The target is a putative Zn-dependent protease from bacteria.

Target sequence: MQVRTTVLIPLLALAACTPRQPPPAPAPVPMPAPVVTPEAEAFARSLRAEAAFEQGIALGRQSRWNEAADAYRASLTLMPTEPRFHLALAEALLQGGREWESADALAAGIRAEEALPSPNHRVLAVDYERLIRLLTRLNRLDEARAAQDRQNQHRRARDQAPPE

Starting minibinder sequence: SIEELKARLREIAEAIKRGEGEDEALVSLAAVVLEFQKAGRLDEAIQVLRQHSDELRGLLRPLIRVVSRYIASQSA

The two are predicted to dock like this:
């Protein structure tokens, strides 16, 4: 009667041969720590800014202009140099009847575009036209005159650019 | 491996759904998406993320926009 067929060894083999472990959870694949680089951080910041911008668009479609403006300001906190966010803020402020602040936001968006490596002179001439009309309506005439001078500079640059 | 990166995307989407450590989850998402882009397999990453669009809680459209801008800046 052979009962002890390596009972001591089967104790170790029992642990190995009959895993009494809970059912192997579909263990999440052992995940390498993500490589956090300045590039990934900048991408994530842009993603958060774009998400806030989408929220502002959705709020604006509901005519919730003050809440849209707050969302666009949140985007600008994350990406203060993005001209598109400034222009969206200006529109939300305008639609919400906050015209004085809208003019300031529009001017900031224009300055952000002018600061780009290759500013779009056609777009800038159009945006300056919007700013001039708004400043004139608000009786901010010194600013409207300065904007006209800047608009003329962009119109000349547009007219001198090679055709695309 | 690419399959490990896909599993990572699914795990990140689930973390975003739970609302746990959202800023860390977004940085992890960015890091993994950039790895797919560097491998020339970005379309596969987008496909996985589209399958999990509800878990992303509205981040898919913003993500595609950021990716498109990133690619455009690389071409300049």
């Amino acid at each position: 009667m052979q009962v002890r067929t390596t009972v001591l060894i089967p104790l170790l083999a029992l642990a190995a041969c009959t895993p009494r472990q809970p059912p192997p959870a579909p263990a999440p694949v052992p995940m390498p720590a993500p490589v956090v680089t300045p590039e990934a951080e900048a991408f994530a910041r842009s993603l958060r800014a774009e998400a806030a911008f989408e929220q502002g668009i959705a709020l604006g479609r509901q005519s919730r202009w003050n809440e849209a403006a707050d969302a666009y300001r949140a985007s600008l906190t994350l990406m203060p140099t993005e001209p598109r966010f400034h222009l969206a803020l200006a529109e939300a402020l305008l639609q919400g009847g906050r015209e004085w602040e809208s003019a300031d936001a529009l001017a900031a968006g224009i300055r952000a575009e002018e600061a780009l490596p290759s500013p779009n002179h056609r777009v800038l001439a159009v945006d300056y036209e919007r700013l001039i009309r708004l400043l004139t309506r608000l009786n901010r005439l010194d600013e409207a005159r300065a904007a006209q001078d800047r608009q003329n500079q962009h119109r000349r640059a547009r007219d001198q650019a090679p055709p695309e | 491996s690419i399959e490990e990166l896909k599993a990572r995307l699914r795990e990140i989407a689930e973390a975003i759904k739970r609302g746990e450590g959202e800023d860390e989850a977004l940085v992890s998402l960015a890091a993994v998406v950039l790895e797919f882009q560097k491998a020339g397999r970005l379309d596969e990453a987008i496909q996985v993320l589209r399958q999990h669009s509800d878990e992303l809680r509205g981040l898919l459209r913003p993500l595609i926009r950021v990716v498109s801008r990133y690619i455009a800046s690389q071409s300049a």

All structures and outcomes here are computed predictions of the binding interface, not measurements.

## Round 1: Position 62

P62->V makes predicted binding much weaker. In the starting design, which is the first baseline, P62 on binder helix 4 rests against target E50, A51 and E54. Valine keeps these contacts and adds target L47, but binder L59 loses its own contact with L47. Proline's compact, rigid ring may set the local geometry in a way that a branched side chain cannot.

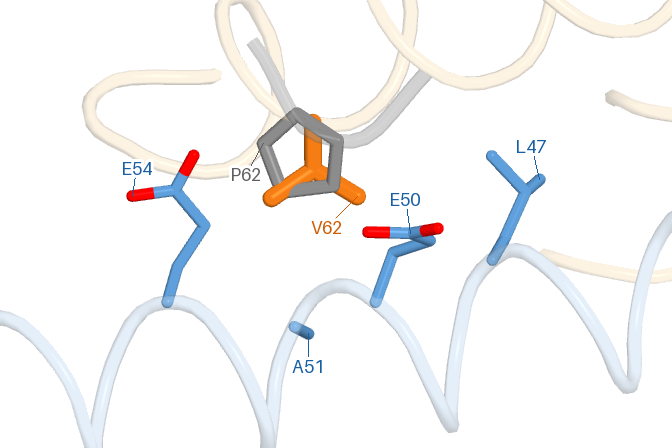
P62->V beside target L47, E50, A51 and E54, with the old side chain gray, the new one orange and target residues blue. These views use one predicted model apiece and draw its polar contacts as dashes; the discussion ignores those that don't recur across predictions.

## Round 2: Positions 8, 11 and 29

Together, R8->L, E11->V and L29->I are predicted to weaken binding sharply. In the baseline, R8 and E11 on binder helix 1 lie against M31 in a target loop, while L29 on helix 2 grazes target L47. The variant cannot be placed reliably on the target, so its contacts offer no explanation.

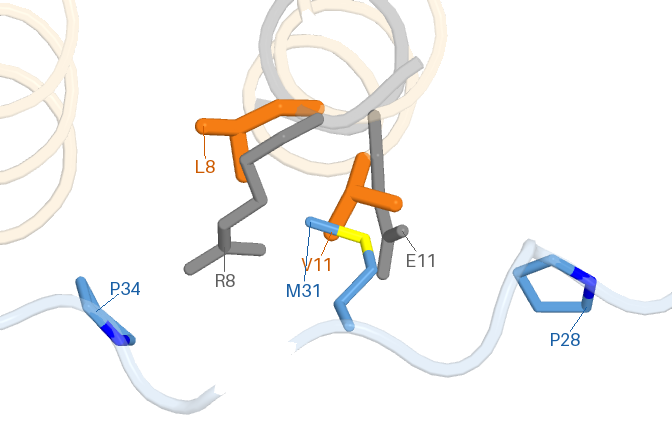
R8->L and E11->V, overlaid on the baseline pose, near target P28, M31 and P34.

## Round 3: Positions 31, 59 and 61

The variant with A31->R, L59->E and R61->K is expected to bind far more weakly than the baseline. Before the changes, binder A31 brushes target P34, V35 and A40, L59 meets target L47, and R61 lies against target E54. No dependable pose emerges afterward. Placing charges at the nonpolar contacts of positions 31 and 59 could be costly, though neither substitution is tested alone.

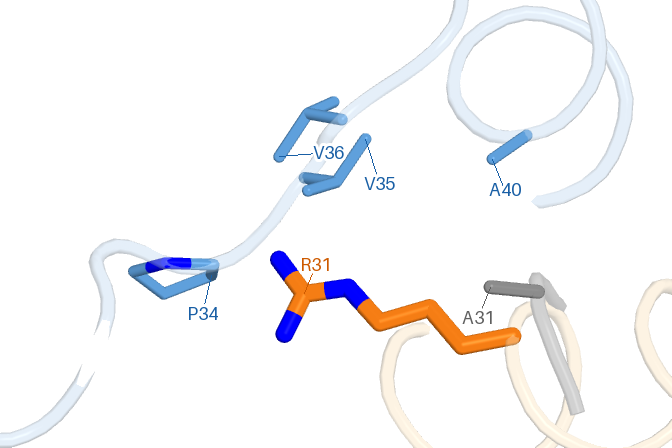
A31->R near target P34, V35, V36 and A40.

## Round 4: Positions 62, 65 and 75

The variant with P62->V, R65->K and S75->L loses predicted affinity. Binder V62 reaches target L47 but leaves E54, and binder L59 again loses L47. Where binder R65 forms salt bridges with target E50 and E54, lysine keeps only the E54 bridge. Position 75 has no consistent contact in either form. Round 1 makes the valine a likely contributor, although the loss is smaller here.

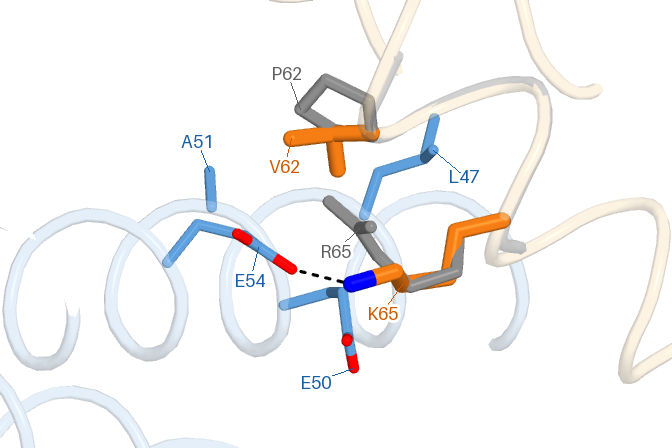
P62->V and R65->K near target L47, E50, A51 and E54, with the old binder overlaid on the new pose.

## Round 5: Positions 33, 34 and 63

Combining V33->P, L34->I and L63->V makes modelled binding much weaker. In the baseline, binder V33 skims target F43, L34 nestles against target E39, A40 and F43, and L63 meets target L47. The variant's position is uncertain. Proline may disrupt helix 2, and the two β-branched replacements may fit less well than leucine, but these effects cannot be separated.

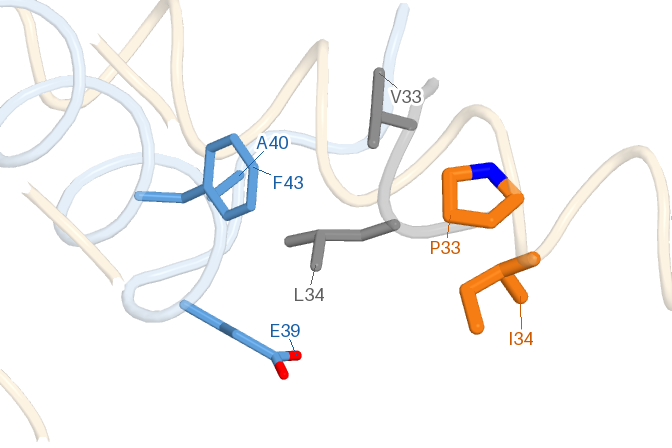
L34->I and V33->P, overlaid on the baseline pose, near target E39, A40 and F43.

## Round 6: Positions 26, 38 and 61

L26->E, K38->M and R61->L in the binder greatly weaken predicted binding. E26 still touches target R48, but forms no salt bridge despite the opposite charges. M38 gives up the lysine's bridge to target E39, and L61 stays against target E54 with no charge to complement it. Binder R65 also loses its bridge to target E50. Poorer pairing with the target's glutamates plausibly contributes.

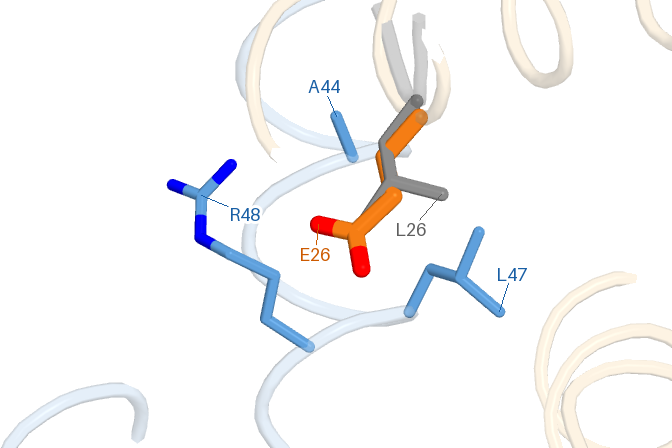
L26->E near target A44, L47 and R48.

## Round 7: Position 34

The L34->E variant is expected to show far weaker binding than the baseline. Binder L34 covers target A40 and F43 and adjoins target E39, whereas the glutamate variant has no reliable pose. A carboxylate here would be partly buried against nonpolar groups and close to another negative charge. This single substitution suggests that the site needs a hydrophobic side chain.

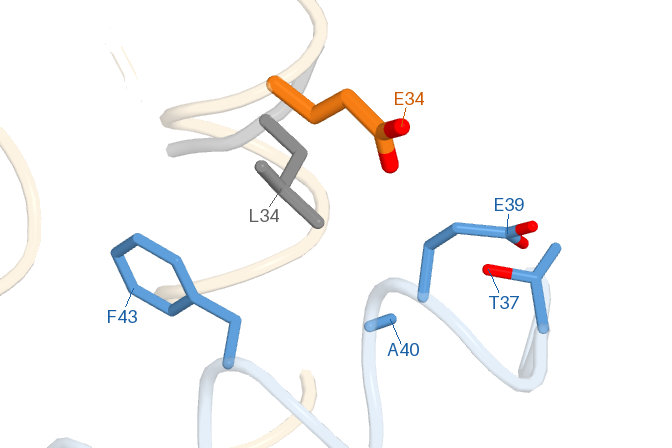
L34->E near target T37, E39, A40 and F43.

## Round 8: Position 30

The A30->V variant loses much of the baseline's predicted affinity. Both alanine and valine at this position on binder helix 2 contact target A40, F43 and A44, but in the variant binder V66 loses target L47. The helices probably approach so closely here that valine's extra methyl groups disturb the fit.

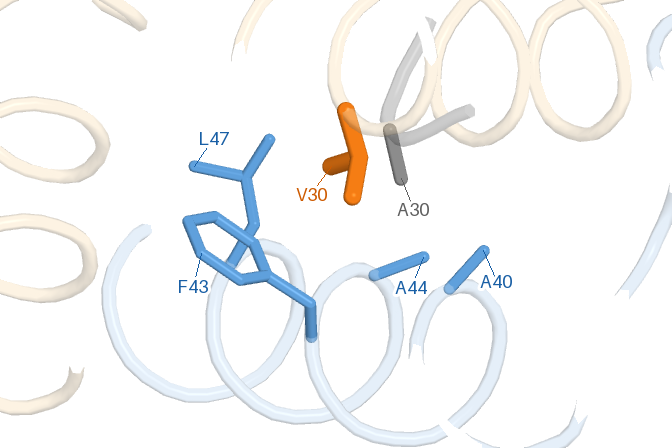
A30->V near target A40, F43, A44 and L47.

## Round 9: Position 28

S28->D makes predicted binding essentially no different. Binder S28 has no lasting contact with the target, while aspartate touches P34 in the target loop. The position appears to be peripheral, and an added contact there need not help. The baseline keeps serine.

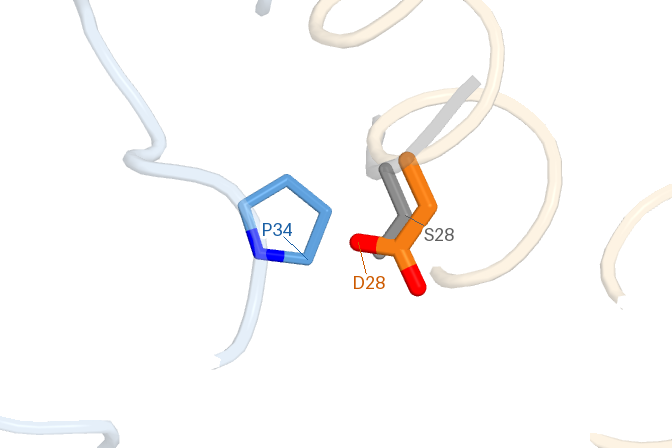
S28->D beside target P34.

## Round 10: Position 62

P62->Y in the binder is predicted to weaken binding severely. Proline fits against target E50, A51 and E54, but the tyrosine variant has no trustworthy placement. A large aromatic ring is probably hard to accommodate opposite A51. Together with the valine result, this suggests a preference for proline's compact shape.

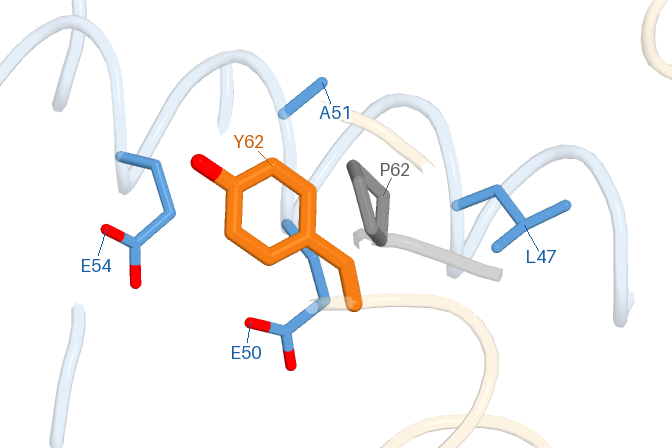
P62->Y near target L47, E50, A51 and E54.

## Round 11: Positions 4, 66 and 69

The variant with E4->Y, V66->S and R69->E is predicted to bind more weakly than the baseline. Binder Y4 gains a contact with target M31. S66 still touches target F43 and S46, but trades valine's packing against L47 and E50 for hydrogen bonds to S46 and the L47 backbone. E69 loses arginine's salt bridge to target E50 and sits near the like-charged E82 of the target. The new contacts apparently fail to repay these losses.

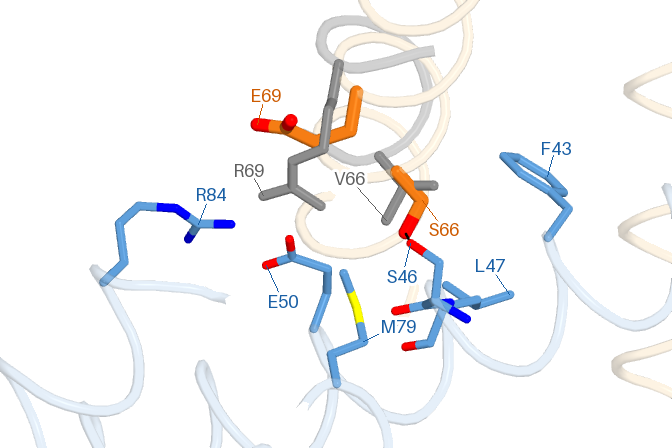
V66->S and R69->E near target F43, S46, L47, E50, M79 and R84.

## Round 12: Position 61

The R61->K variant gains predicted affinity for the target. Arginine on binder helix 4 only lies against target E54, while lysine keeps that contact and adds a salt bridge. The charge is unchanged, so the benefit probably comes from better placement of it. This result also points to A31->R, L59->E or both as the source of the loss in round 3. The K61 design becomes the baseline.

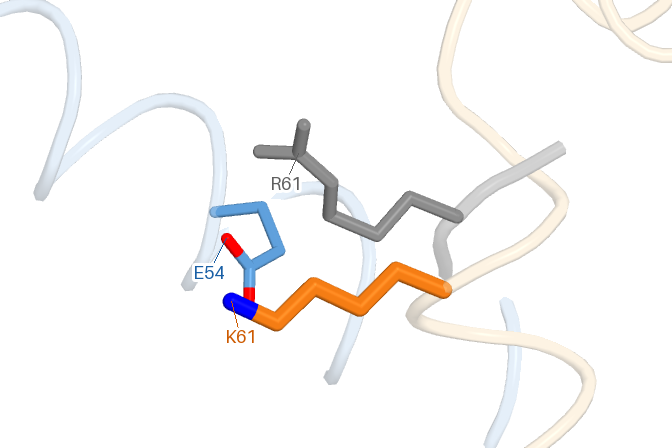
R61->K beside target E54.

## Round 13: Positions 11, 66 and 67

The combination of E11->D, V66->I and V67->F makes computed binding much weaker. Binder D11 loses a faint contact with target M31. I66 meets the same target residues as valine, F43, S46, L47 and E50, and F67 still meets F43. These contacts do not explain the loss, though larger side chains may crowd the area around F43.

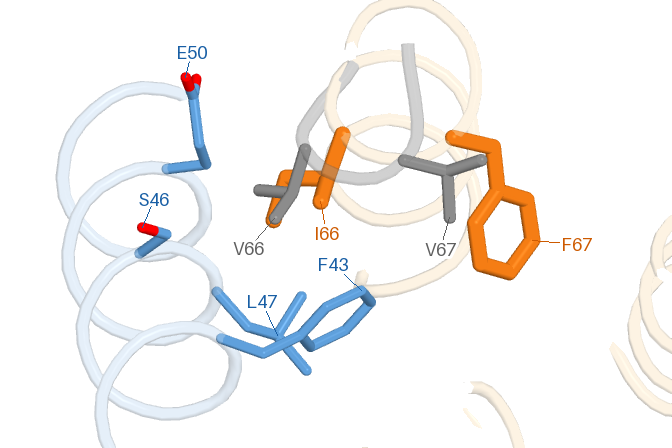
V66->I and V67->F near target F43, S46, L47 and E50.

## Round 14: Positions 11, 30 and 65

E11->D, A30->S and R65->K in the binder strengthen predicted binding. D11 again leaves target M31. S30 gives up target A40, retains F43 and A44, and adds a hydrogen bond to the A44 backbone. K65 keeps the salt bridge to target E54 and still touches E50, though it no longer forms a bridge there.

Serine's small size and new hydrogen bond offer a plausible explanation, but no substitution is isolated. All three are carried into the new baseline alongside K61. The tolerance of D11 here also shifts suspicion in round 13 toward the larger residues at 66 and 67.

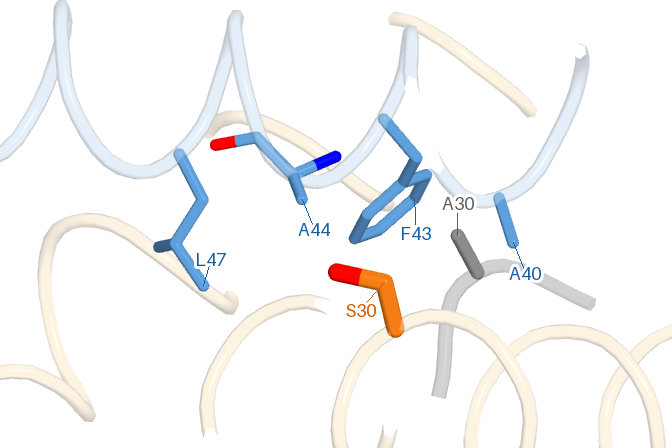
A30->S near target A40, F43, A44 and L47.

## Round 15: Position 29

The L29->K variant is expected to bind much more weakly than the baseline. Binder L29 makes only glancing contact with target L47, yet with lysine the complex cannot be modelled with confidence. So light a contact hardly explains the result. Leucine may also support the binder's own helix packing.

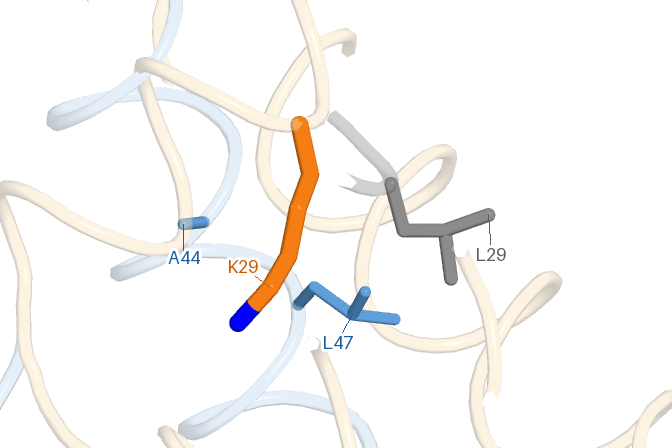
L29->K, overlaid on the baseline pose, near target A44 and L47.

## Round 16: Positions 23, 27 and 62

The variant with D23->N, V27->A and P62->V suffers a large loss of predicted affinity. In the baseline, binder D23 just reaches target R48, V27 contacts target V36 and A44, and P62 sits against target E50, A51 and E54. No reliable pose remains. Valine at 62 is already suspect, and removing a charge near R48 or trimming V27 may add to the cost.

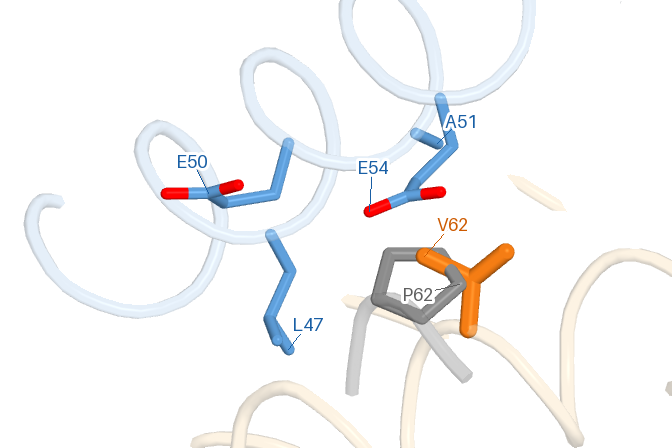
P62->V near target L47, E50, A51 and E54.

## Round 17: Positions 48, 62 and 70

Together, V48->T, P62->V and Y70->K make predicted binding weaker. Position 48 on binder helix 3 stays off the interface. V62 gains target L47 and loses E54. K70 retains contact with target F43 and replaces tyrosine's hydrogen bond to target E39 with a salt bridge, but binder K38 loses its own bridge to E39. The new charge pair thus seems to displace an existing one, and added contacts elsewhere with target F43 and L47 do not compensate.

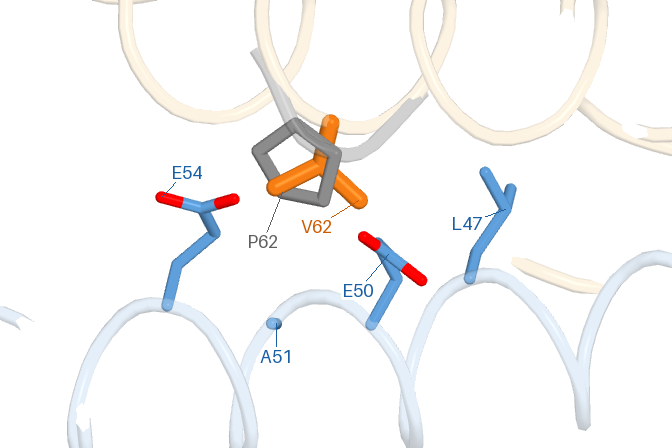
P62->V beside target L47, E50, A51 and E54.

## Round 18: Positions 8, 27 and 70

R8->Q, V27->A and Y70->K are predicted to weaken binding greatly. Binder position 8 shifts from target P34 to M31 and forms a hydrogen bond to the target's P32 backbone. A27 keeps target V36 but loses A44. K70 touches target F43, yet neither it nor binder K38 now pairs with target E39. Losing these polar contacts and some nonpolar coverage may account for the decline.

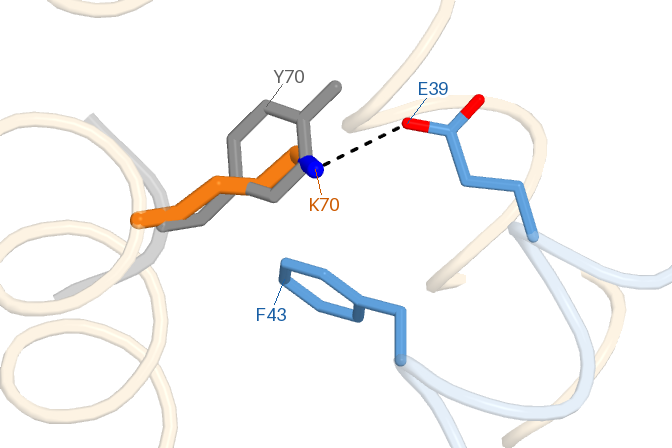
Y70->K near target E39 and F43.

## What the target wants

The best design is the baseline from round 14, which carries E11->D, A30->S, R61->K and R65->K and is predicted to bind more strongly than the starting design.

Final sequence: SIEELKARLRDIAEAIKRGEGEDEALVSLSAVVLEFQKAGRLDEAIQVLRQHSDELRGLLKPLIKVVSRYIASQSA

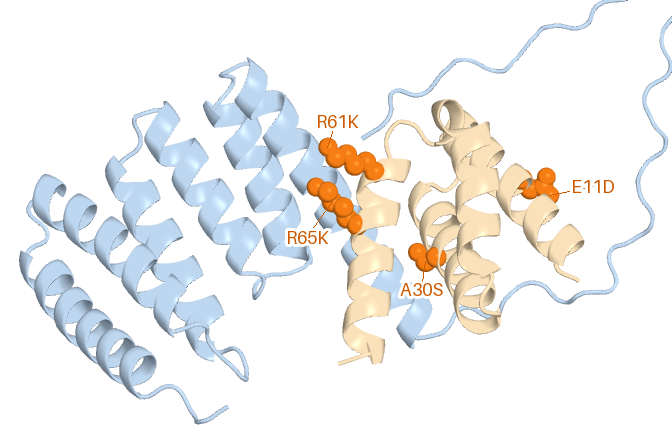
The final complex, with the target pale blue, the binder pale orange and side chains that differ from the start as orange spheres.

The predictions favor a close fit of binder helices 2 and 4 around target A40, F43, A44 and L47. Binder L34 supplies hydrophobic cover, supported by V27, L63, V66 and V67. Position 30 suits a small residue, alanine or serine, and position 62 favors proline. Leucine is also preferred at 29 despite its slight contact.

Around this nonpolar center, the predictions favor partners for the target's glutamates: binder K38 and Y70 for E39, R69 for E50, and K61 and K65 for E54. Of these, only the benefit of K61 is shown in isolation.

The clearest changes to avoid are a charge at binder position 29 or 34, extra bulk at 30, and valine or tyrosine at 62. Combined substitutions also caution against enlarging 66 and 67 or removing the glutamates' partners. The predictions favor well-fitted side chains over the mere addition of contacts.